A lysine on one of the target's helices stood out at this site, met by aromatic, aliphatic and acidic side chains of the starting binder all at once. The target was a CopZ zinc binding domain-containing protein from Cyanophyceae, and the design was a 68-residue minibinder that faced it with two helices and the loop between them.

Target sequence: MSDCCTDPLTTAVQSHQHCPRNGAKGKPVPLITLKSLLVPGALAQLNAQQSYRFCASSDCPVVYFGADGQTFEIDRLKVPVFAKDPGPEVPVCYCFDWRRHQLQDPANRHAPDDIAAHIQAKCCGCEVNNPQGRCCLADVQSAIAVSSELSSK

Starting binder: SPSPREIFLVMDPYLELLGSWEAWLEFQRRLREAESPEERIEAAREYLERRGFPEEVFRRVEELIRRH

Structure prediction before any mutation:
Amino acid sequence: MSDCCTDPLTTAVQSHQHCPRNGAKGKPVPLITLKSLLVPGALAQLNAQQSYRFCASSDCPVVYFGADGQTFEIDRLKVPVFAKDPGPEVPVCYCFDWRRHQLQDPANRHAPDDIAAHIQAKCCGCEVNNPQGRCCLADVQSAIAVSSELSSK
Amino acid sequence: SPSPREIFLVMDPYLELLGSWEAWLEFQRRLREAESPEERIEAAREYLERRGFPEEVFRRVEELIRRH
């Protein structure tokens, strides 16, 4: 009778949407994204019969977590994850290889327009290139806006 | 031309053969910059052969490229 309100299965169900490490709500990510970006050893552990979510928390090593509580951490990916990596060399747009330091350079203010043109031409592969499995434009524009605010005048 | 997602789906049975992210991204760049189906097919042949994909995978990718 001591733990009638605590059920391991109920706890696991309640954590399906939340990162098992930090409790933050993750966003759904396509299975194809994990298939593309996980290293071969992690691919062997991928469960194609469950859904996965992306953990966006910058201080958390978990990148993907499954409905059953399975996790894949940063070292199980072929690429650094810009939500986790503050460095200048991390991609912000993976499809067209726009890195953080490049977006901070005023000479590259055209980058969002170039990316949008490629998307219009159906050249984007967000689901197989971006760790979040979604379009990079918002993150590119955000990275540019941050650079503009940090500029000394 | 076919999207990176469409091509990836043909390769799905053999994902351990994809190789490095750099090689995969370079392949996507070559597909994007190609000006003809023949250039796309050459890029696909070189990538798939270097990675050791079965000939059947190349033929399916070639067919997909020719449809676009």
């Amino acid at each position: 009778m001591s733990d009638c309100c605590t059920d391991p299965l109920t706890t696991a169900v309640q954590s399906h949407q939340h990162c098992p490490r930090n409790g933050a709500k993750g966003k759904p990510v396509p299975l194809i994204t994990l298939k593309s970006l996980l290293v071969p050893g992690a691919l062997a552990q991928l469960n194609a019969q469950q859904s996965y979510r992306f953990c966006a928390s910058s201080d958390c090593p978990v990148v993907y977590f499954g409905a059953d509580g399975q996790t894949f951490e940063i070292d199980r990916l072929k690429v650094p994850v810009f939500a986790k990596d503050p460095g200048p060399e991390v991609p912000v747009c993976y499809c067209f290889d726009w890195r953080r330091h490049q977006l901070q350079d005023p000479a590259n203010r055209h980058a969002p327009d170039d990316i949008a043109a490629h998307i219009q031409a159906k050249c984007c592969g967000c689901e197989v290139n971006n760790p979040q499995g979604r379009c990079c434009l918002a993150d590119v524009q955000s990275a540019i806006a941050v650079s503009s605010e940090l500029s000394s005048k | 031309s076919p999207s990176p997602r469409e091509i990836f789906l043909v390769m799905d049975p053999y994902l351990e053969l994809l190789g490095s992210w750099e090689a995969w991204l370079e392949f996507q760049r070559r597909l994007r910059e190609a000006e003809s189906p023949e250039e796309r097919i050459e890029a696909a042949r070189e990538y798939l052969e270097r990675r050791g994909f079965p000939e059947e995978v190349f033929r399916r990718v070639e067919e997909l490229i020719r449809r676009h």

All structures were modelled, and every effect on binding came from calculation rather than experiment. Each variant was built on the current lead and compared with it. Changes always refer to binder residues.

P4S replaced a proline in the binder's first helix that rested against target C124 and G125. Think of it as a predicted downgrade to binding. Serine only grazed target G125 and V128, suggesting that a small polar group covered this patch less well than a nonpolar ring.

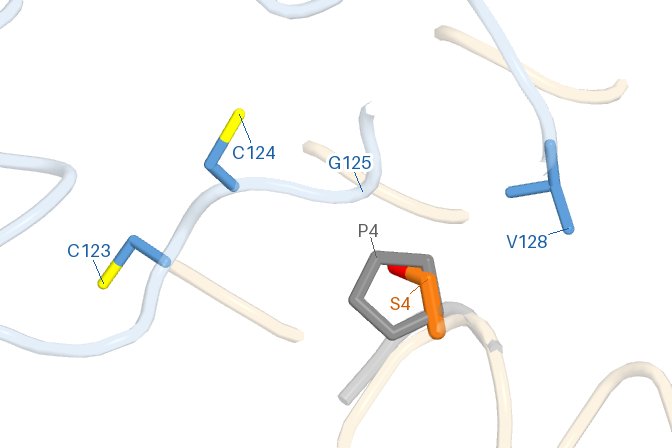
P4S near target C123, C124, G125 and V128, with the old side chain gray, the new one orange and target residues blue. These views use one predicted model apiece and draw its polar contacts as dashes; some don't hold up in repeat predictions, and the text doesn't count them.

R32K changed a second-helix arginine that lay against target F96, H118 and C123. Following this change, the binder was predicted to bind more weakly. Lysine just reached H118, and binder P4 lost target C124. The charge was preserved, so arginine's broad, flat end may have mattered more.

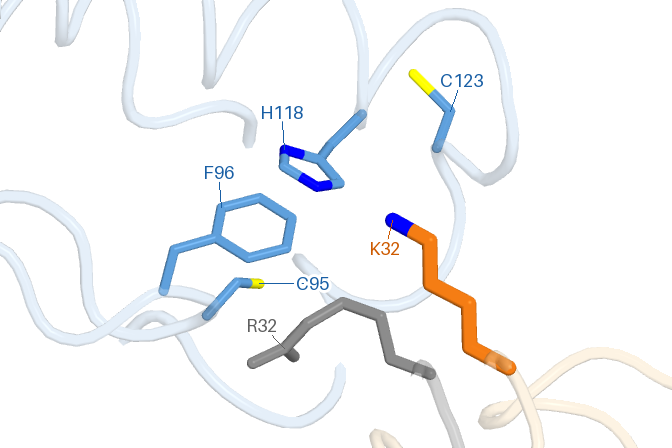
R32K with target C95, F96, H118 and C123.

Q28N shortened a second-helix glutamine that hydrogen-bonded to target N129. Computed binding resembled that of the current lead, which was kept. Asparagine made only glancing contact with N129, so the hydrogen bond apparently contributed little.

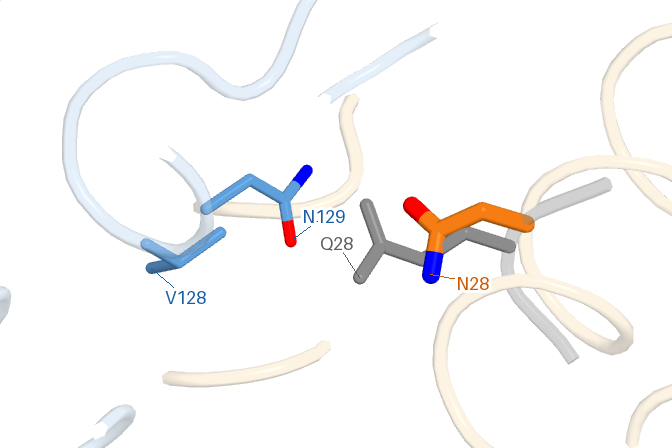
Q28N beside target V128 and N129.

L25K put a charge in the second helix where leucine had leaned on target C95. The prediction flagged it as probably tighter, and it became the current lead. Lysine formed a salt bridge with target D97 and a hydrogen bond to the backbone of Y94, likely satisfying polar groups that leucine could not. Binder W21 also gained target K78, while binder R32 lost C123.

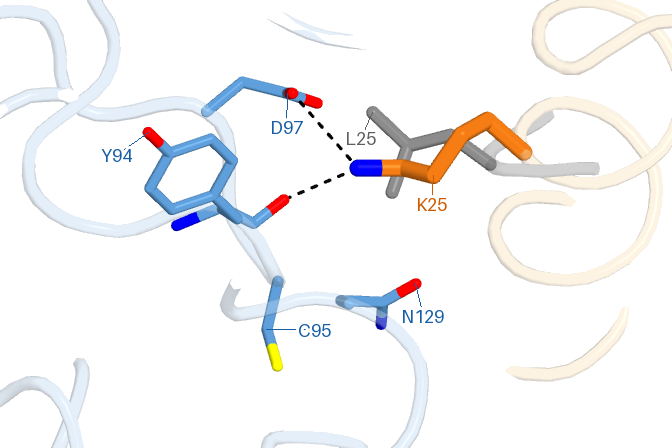
L25K with target Y94, C95, D97 and N129.

R32N substituted a short amide for the arginine, which now contacted target F96 and H118. This counted as a predicted downgrade. Asparagine met only C123, perhaps offering too little surface. New hydrogen bonds from binder W24 to target N129 and from binder K25 to the target's C95 backbone did not compensate.

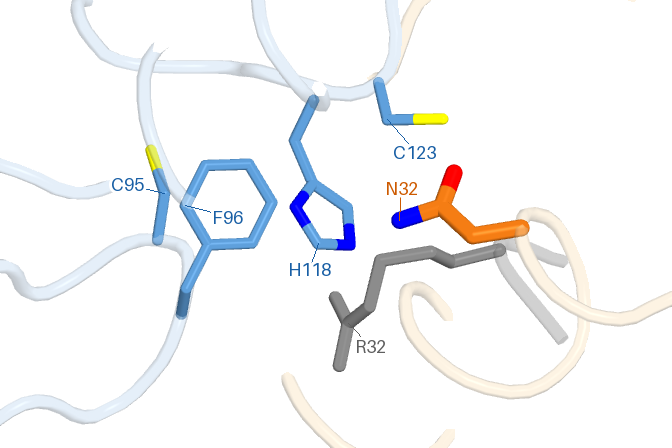
R32N among target C95, F96, H118 and C123.

L18M changed a leucine in the binder's loop that merely brushed target K78. With methionine there, the binder was expected to bind more strongly, and the change was carried forward. M18 had no persistent contact with the target, so the contacts left the gain unexplained.

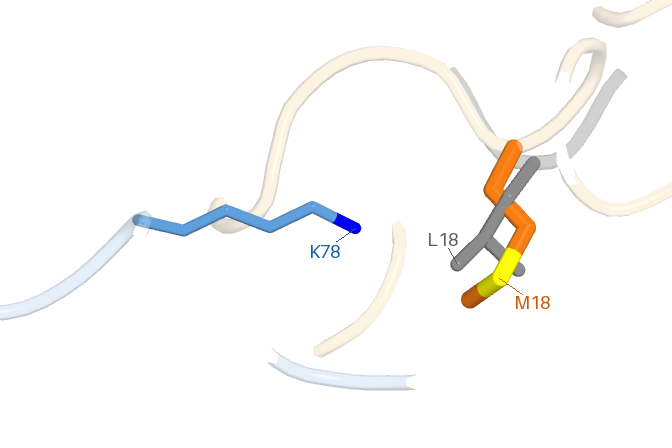
L18M near target K78.

E16H replaced a loop glutamate that had no lasting contact with the target. Predicted binding was similar to that of the current lead, and the change was set aside. Histidine found no partner either, consistent with a position outside the interface.

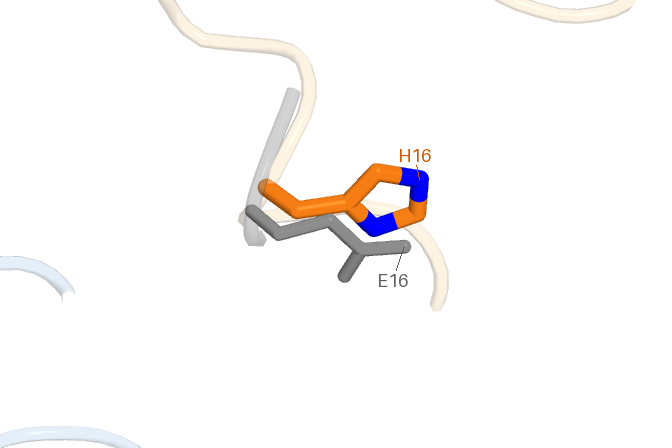
E16H, with no target residue close enough to be drawn.

L9E/E16H paired that same loop change with the replacement of a first-helix leucine that sat against target I32. The pair was flagged as probably indistinguishable in predicted binding and was not kept. E9 skimmed I32 and H16 remained free, suggesting that the leucine contact was dispensable.

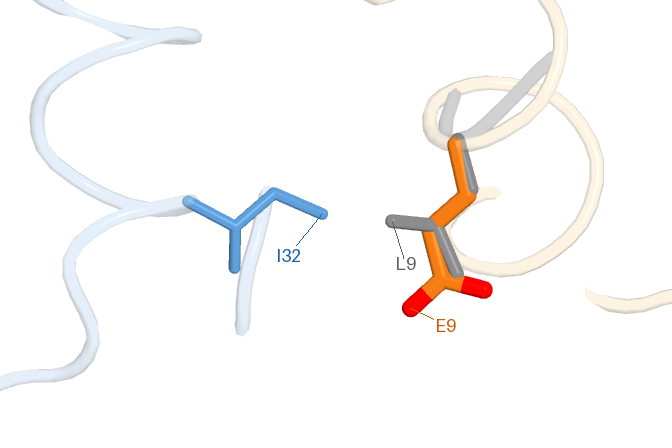
L9E beside target I32.

F8S removed a first-helix phenyl ring nestled among target I32, K35, S36 and V128. It amounted to a large downgrade in predicted binding. Serine retained only I32 and presumably left a largely nonpolar hollow unfilled, a loss not offset by a hydrogen bond gained between binder W24 and target N129.

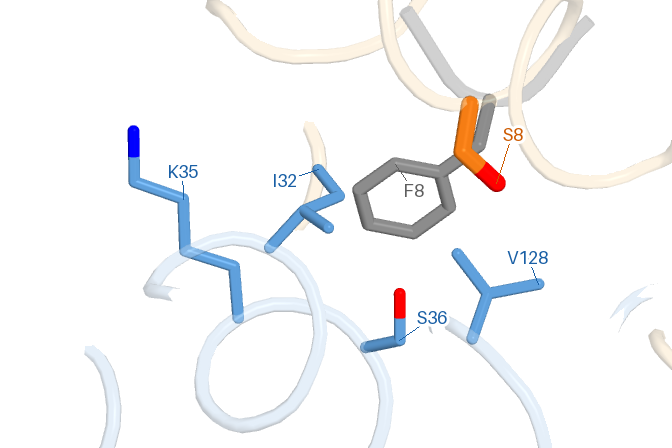
F8S with target I32, K35, S36 and V128.

L15A/W21F shrank two side chains. The loop leucine had touched target K35 and L43, and the second-helix tryptophan had touched L37, K78, V79 and N129. Following these changes, modelled binding was stronger, and both entered the current lead. A15 kept only K35, while F21 exchanged K78 for Y94.

Elsewhere, binder R5 took over target I32 from binder L9, binder M18 reached target S36, and the backbone of binder G19 hydrogen-bonded to target K78. Smaller side chains may have let the binder settle differently, but neither change was tried alone, so neither could be given the credit.

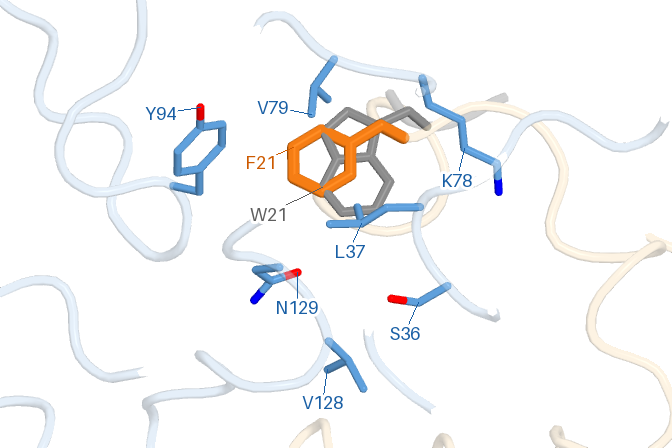
W21F surrounded by target S36, L37, K78, V79, Y94, V128 and N129.

Q28R placed a long, positive side chain where glutamine hydrogen-bonded to target N129. Predicted binding trailed far behind that of the current lead. Arginine kept that bond and added others to the target backbone at Y94 and C95, but the surroundings suffered. Binder K25 now lay close to the like charge of target R99, binder P4 and M18 lost target C124 and S36, and binder W24 lost its hydrogen bond to the target's V128 backbone. Since the shorter asparagine had been tolerated, excess bulk or charge was the likely cause.

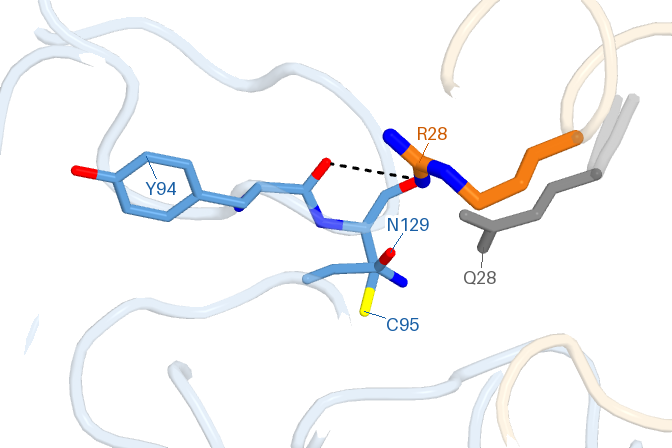
Q28R with target Y94, C95 and N129.

F8H offered a smaller, more polar ring in place of the phenylalanine between target I32, K35, S36 and V128. The model marked it as probably looser. Histidine reached the same residues but was likely less suited to burial among their nonpolar atoms. Among other shifts, binder M18 lost target S36 and binder W24 lost its bond to the target's V128 backbone.

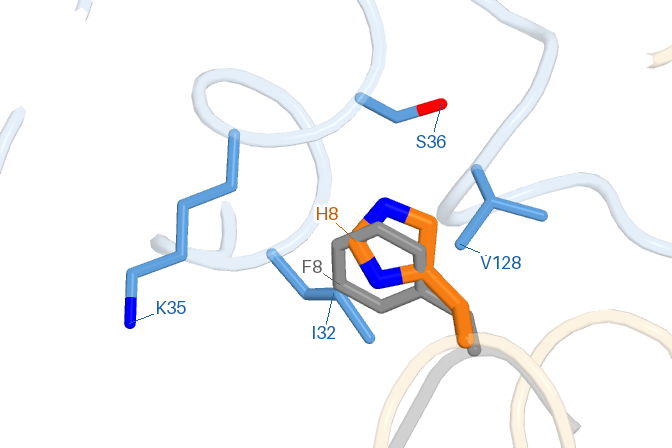
F8H amid target I32, K35, S36 and V128.

F8D exchanged that ring, again in contact with target I32, K35, S36 and V128, for a short acid. This was a severe predicted downgrade. The variant could not be placed reliably on the target, so its contacts were unknown. Burying a carboxylate beside I32 and V128 would plausibly be costly, even with K35 nearby.

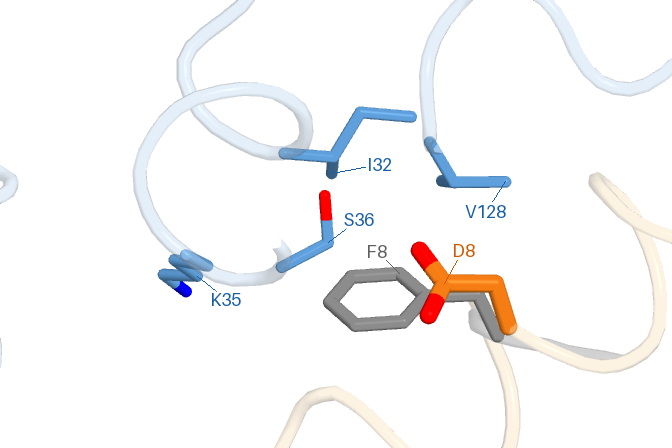
F8D laid onto the earlier design's pose, with target I32, K35, S36 and V128.

F8L tried an aliphatic side chain where the phenylalanine met those same target residues. Following it, binding was computed to be weaker. Leucine held I32, S36 and V128 but missed K35, while binder P4 lost target C124 and binder W24 lost its backbone hydrogen bond to target V128. Taken together, the variants here suggested a need for both size and nonpolar character.

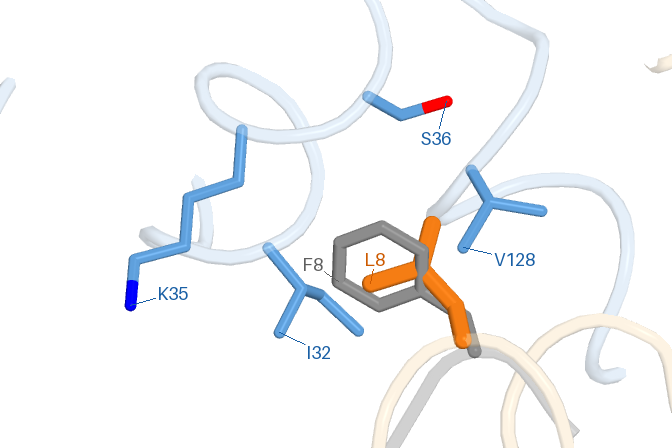
F8L against target I32, K35, S36 and V128.

P4V replaced the proline next to target C124 and G125 with a branched side chain. Expected binding matched that of the current lead, which stayed in place. Valine kept only G125, and the M18 and W24 links to target S36 and the V128 backbone lapsed. Given the earlier serine result, a compact nonpolar group seemed more important than the ring itself.

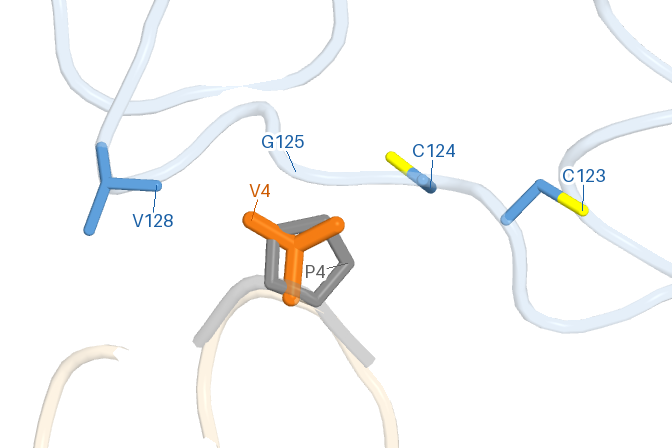
P4V near target C123, C124, G125 and V128.

R32H introduced a ring where the arginine now rested on target F96 and C123. It was flagged as probably equivalent in the prediction and was not adopted. Histidine kept only C123, and binder K25 lost its salt bridge to target D97. The contacts did not explain why it was tolerated when asparagine, also touching only C123 in an earlier lead, was not. Its flat ring may have partly mimicked the end of arginine.

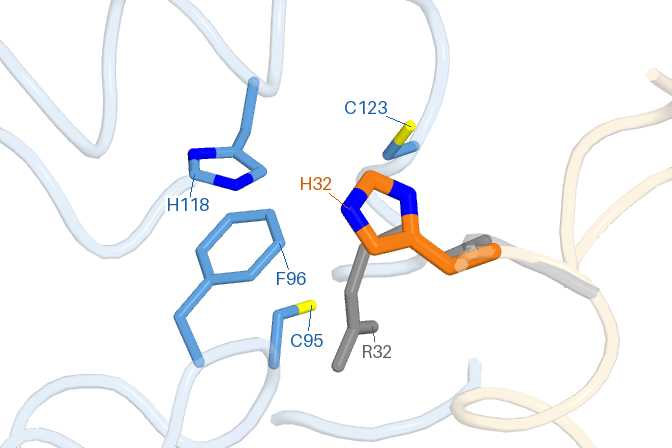
R32H with target C95, F96, H118 and C123.

E16D shortened the loop glutamate, which by now brushed target L43. Think of it as neutral for predicted binding; the current lead was unchanged. Aspartate grazed target P40 and L43, probably too lightly to matter.

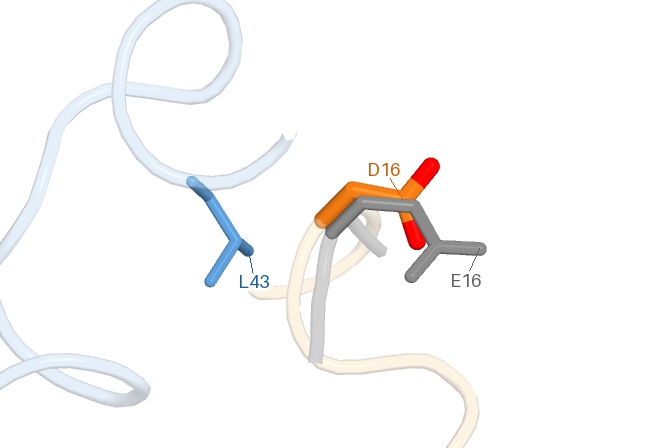
E16D near target L43.

S3H enlarged a serine just before the first helix that lightly touched target K122 and C124. Following this change, the binder was predicted to bind more weakly. Histidine lay against K122 and hydrogen-bonded to the C124 backbone, and binder P4 gained target C123. These added contacts gave no explanation for the decline.

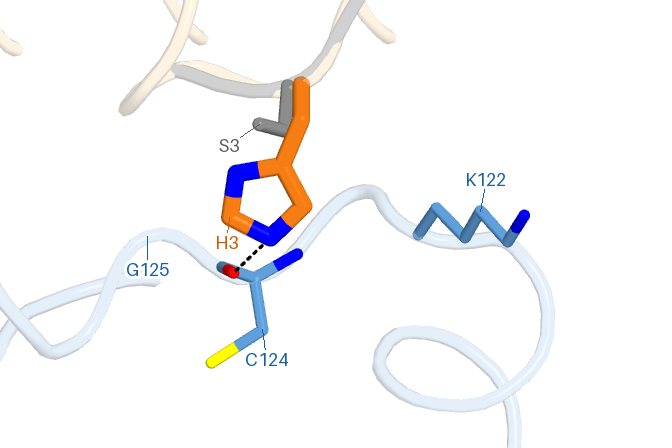
S3H with target K122, C124 and G125.

The best design overall was the L15A/W21F variant, which also carried L18M and L25K. It was predicted to bind far better than the start, with a confidently modelled interface.

Final binder: SPSPREIFLVMDPYAELMGSFEAWKEFQRRLREAESPEERIEAAREYLERRGFPEEVFRRVEELIRRH

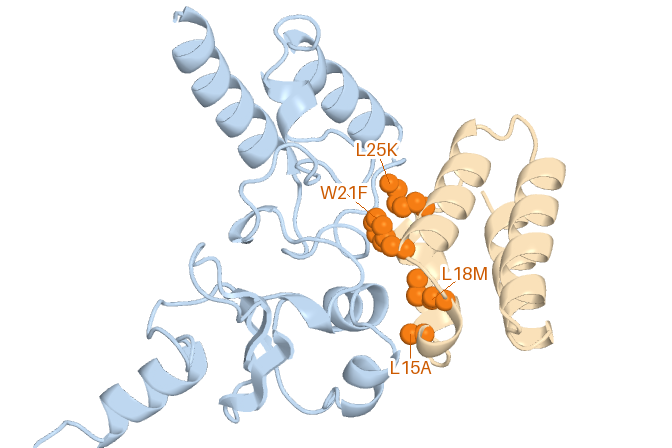
The final complex, with the target pale blue, the binder pale orange and the side chains that differ from the start as orange spheres.

Above all, the predictions favored a large, nonpolar ring at binder position 8, among target I32, K35, S36 and V128. They preferred lysine to leucine at 25, facing target D97 and the Y94 backbone. Position 4 suited proline or valine over target G125, position 32 arginine or histidine near target C123, and position 28 a modest amide beside target N129. Methionine at 18 helped for unclear reasons, and alanine at 15 with phenylalanine at 21 was favored as a pair. Binder R5 and D12 formed salt bridges with target E127 and K35, and binder W24 engaged target V128 and N129, though these positions were never varied. Positions 9 and 16 tolerated the changes tried.

The predictions argued against small, polar or charged residues at 8, serine at 4, lysine or asparagine at 32, arginine at 28 and histidine at 3. The last two showed that extra hydrogen bonds alone did not ensure better predicted binding.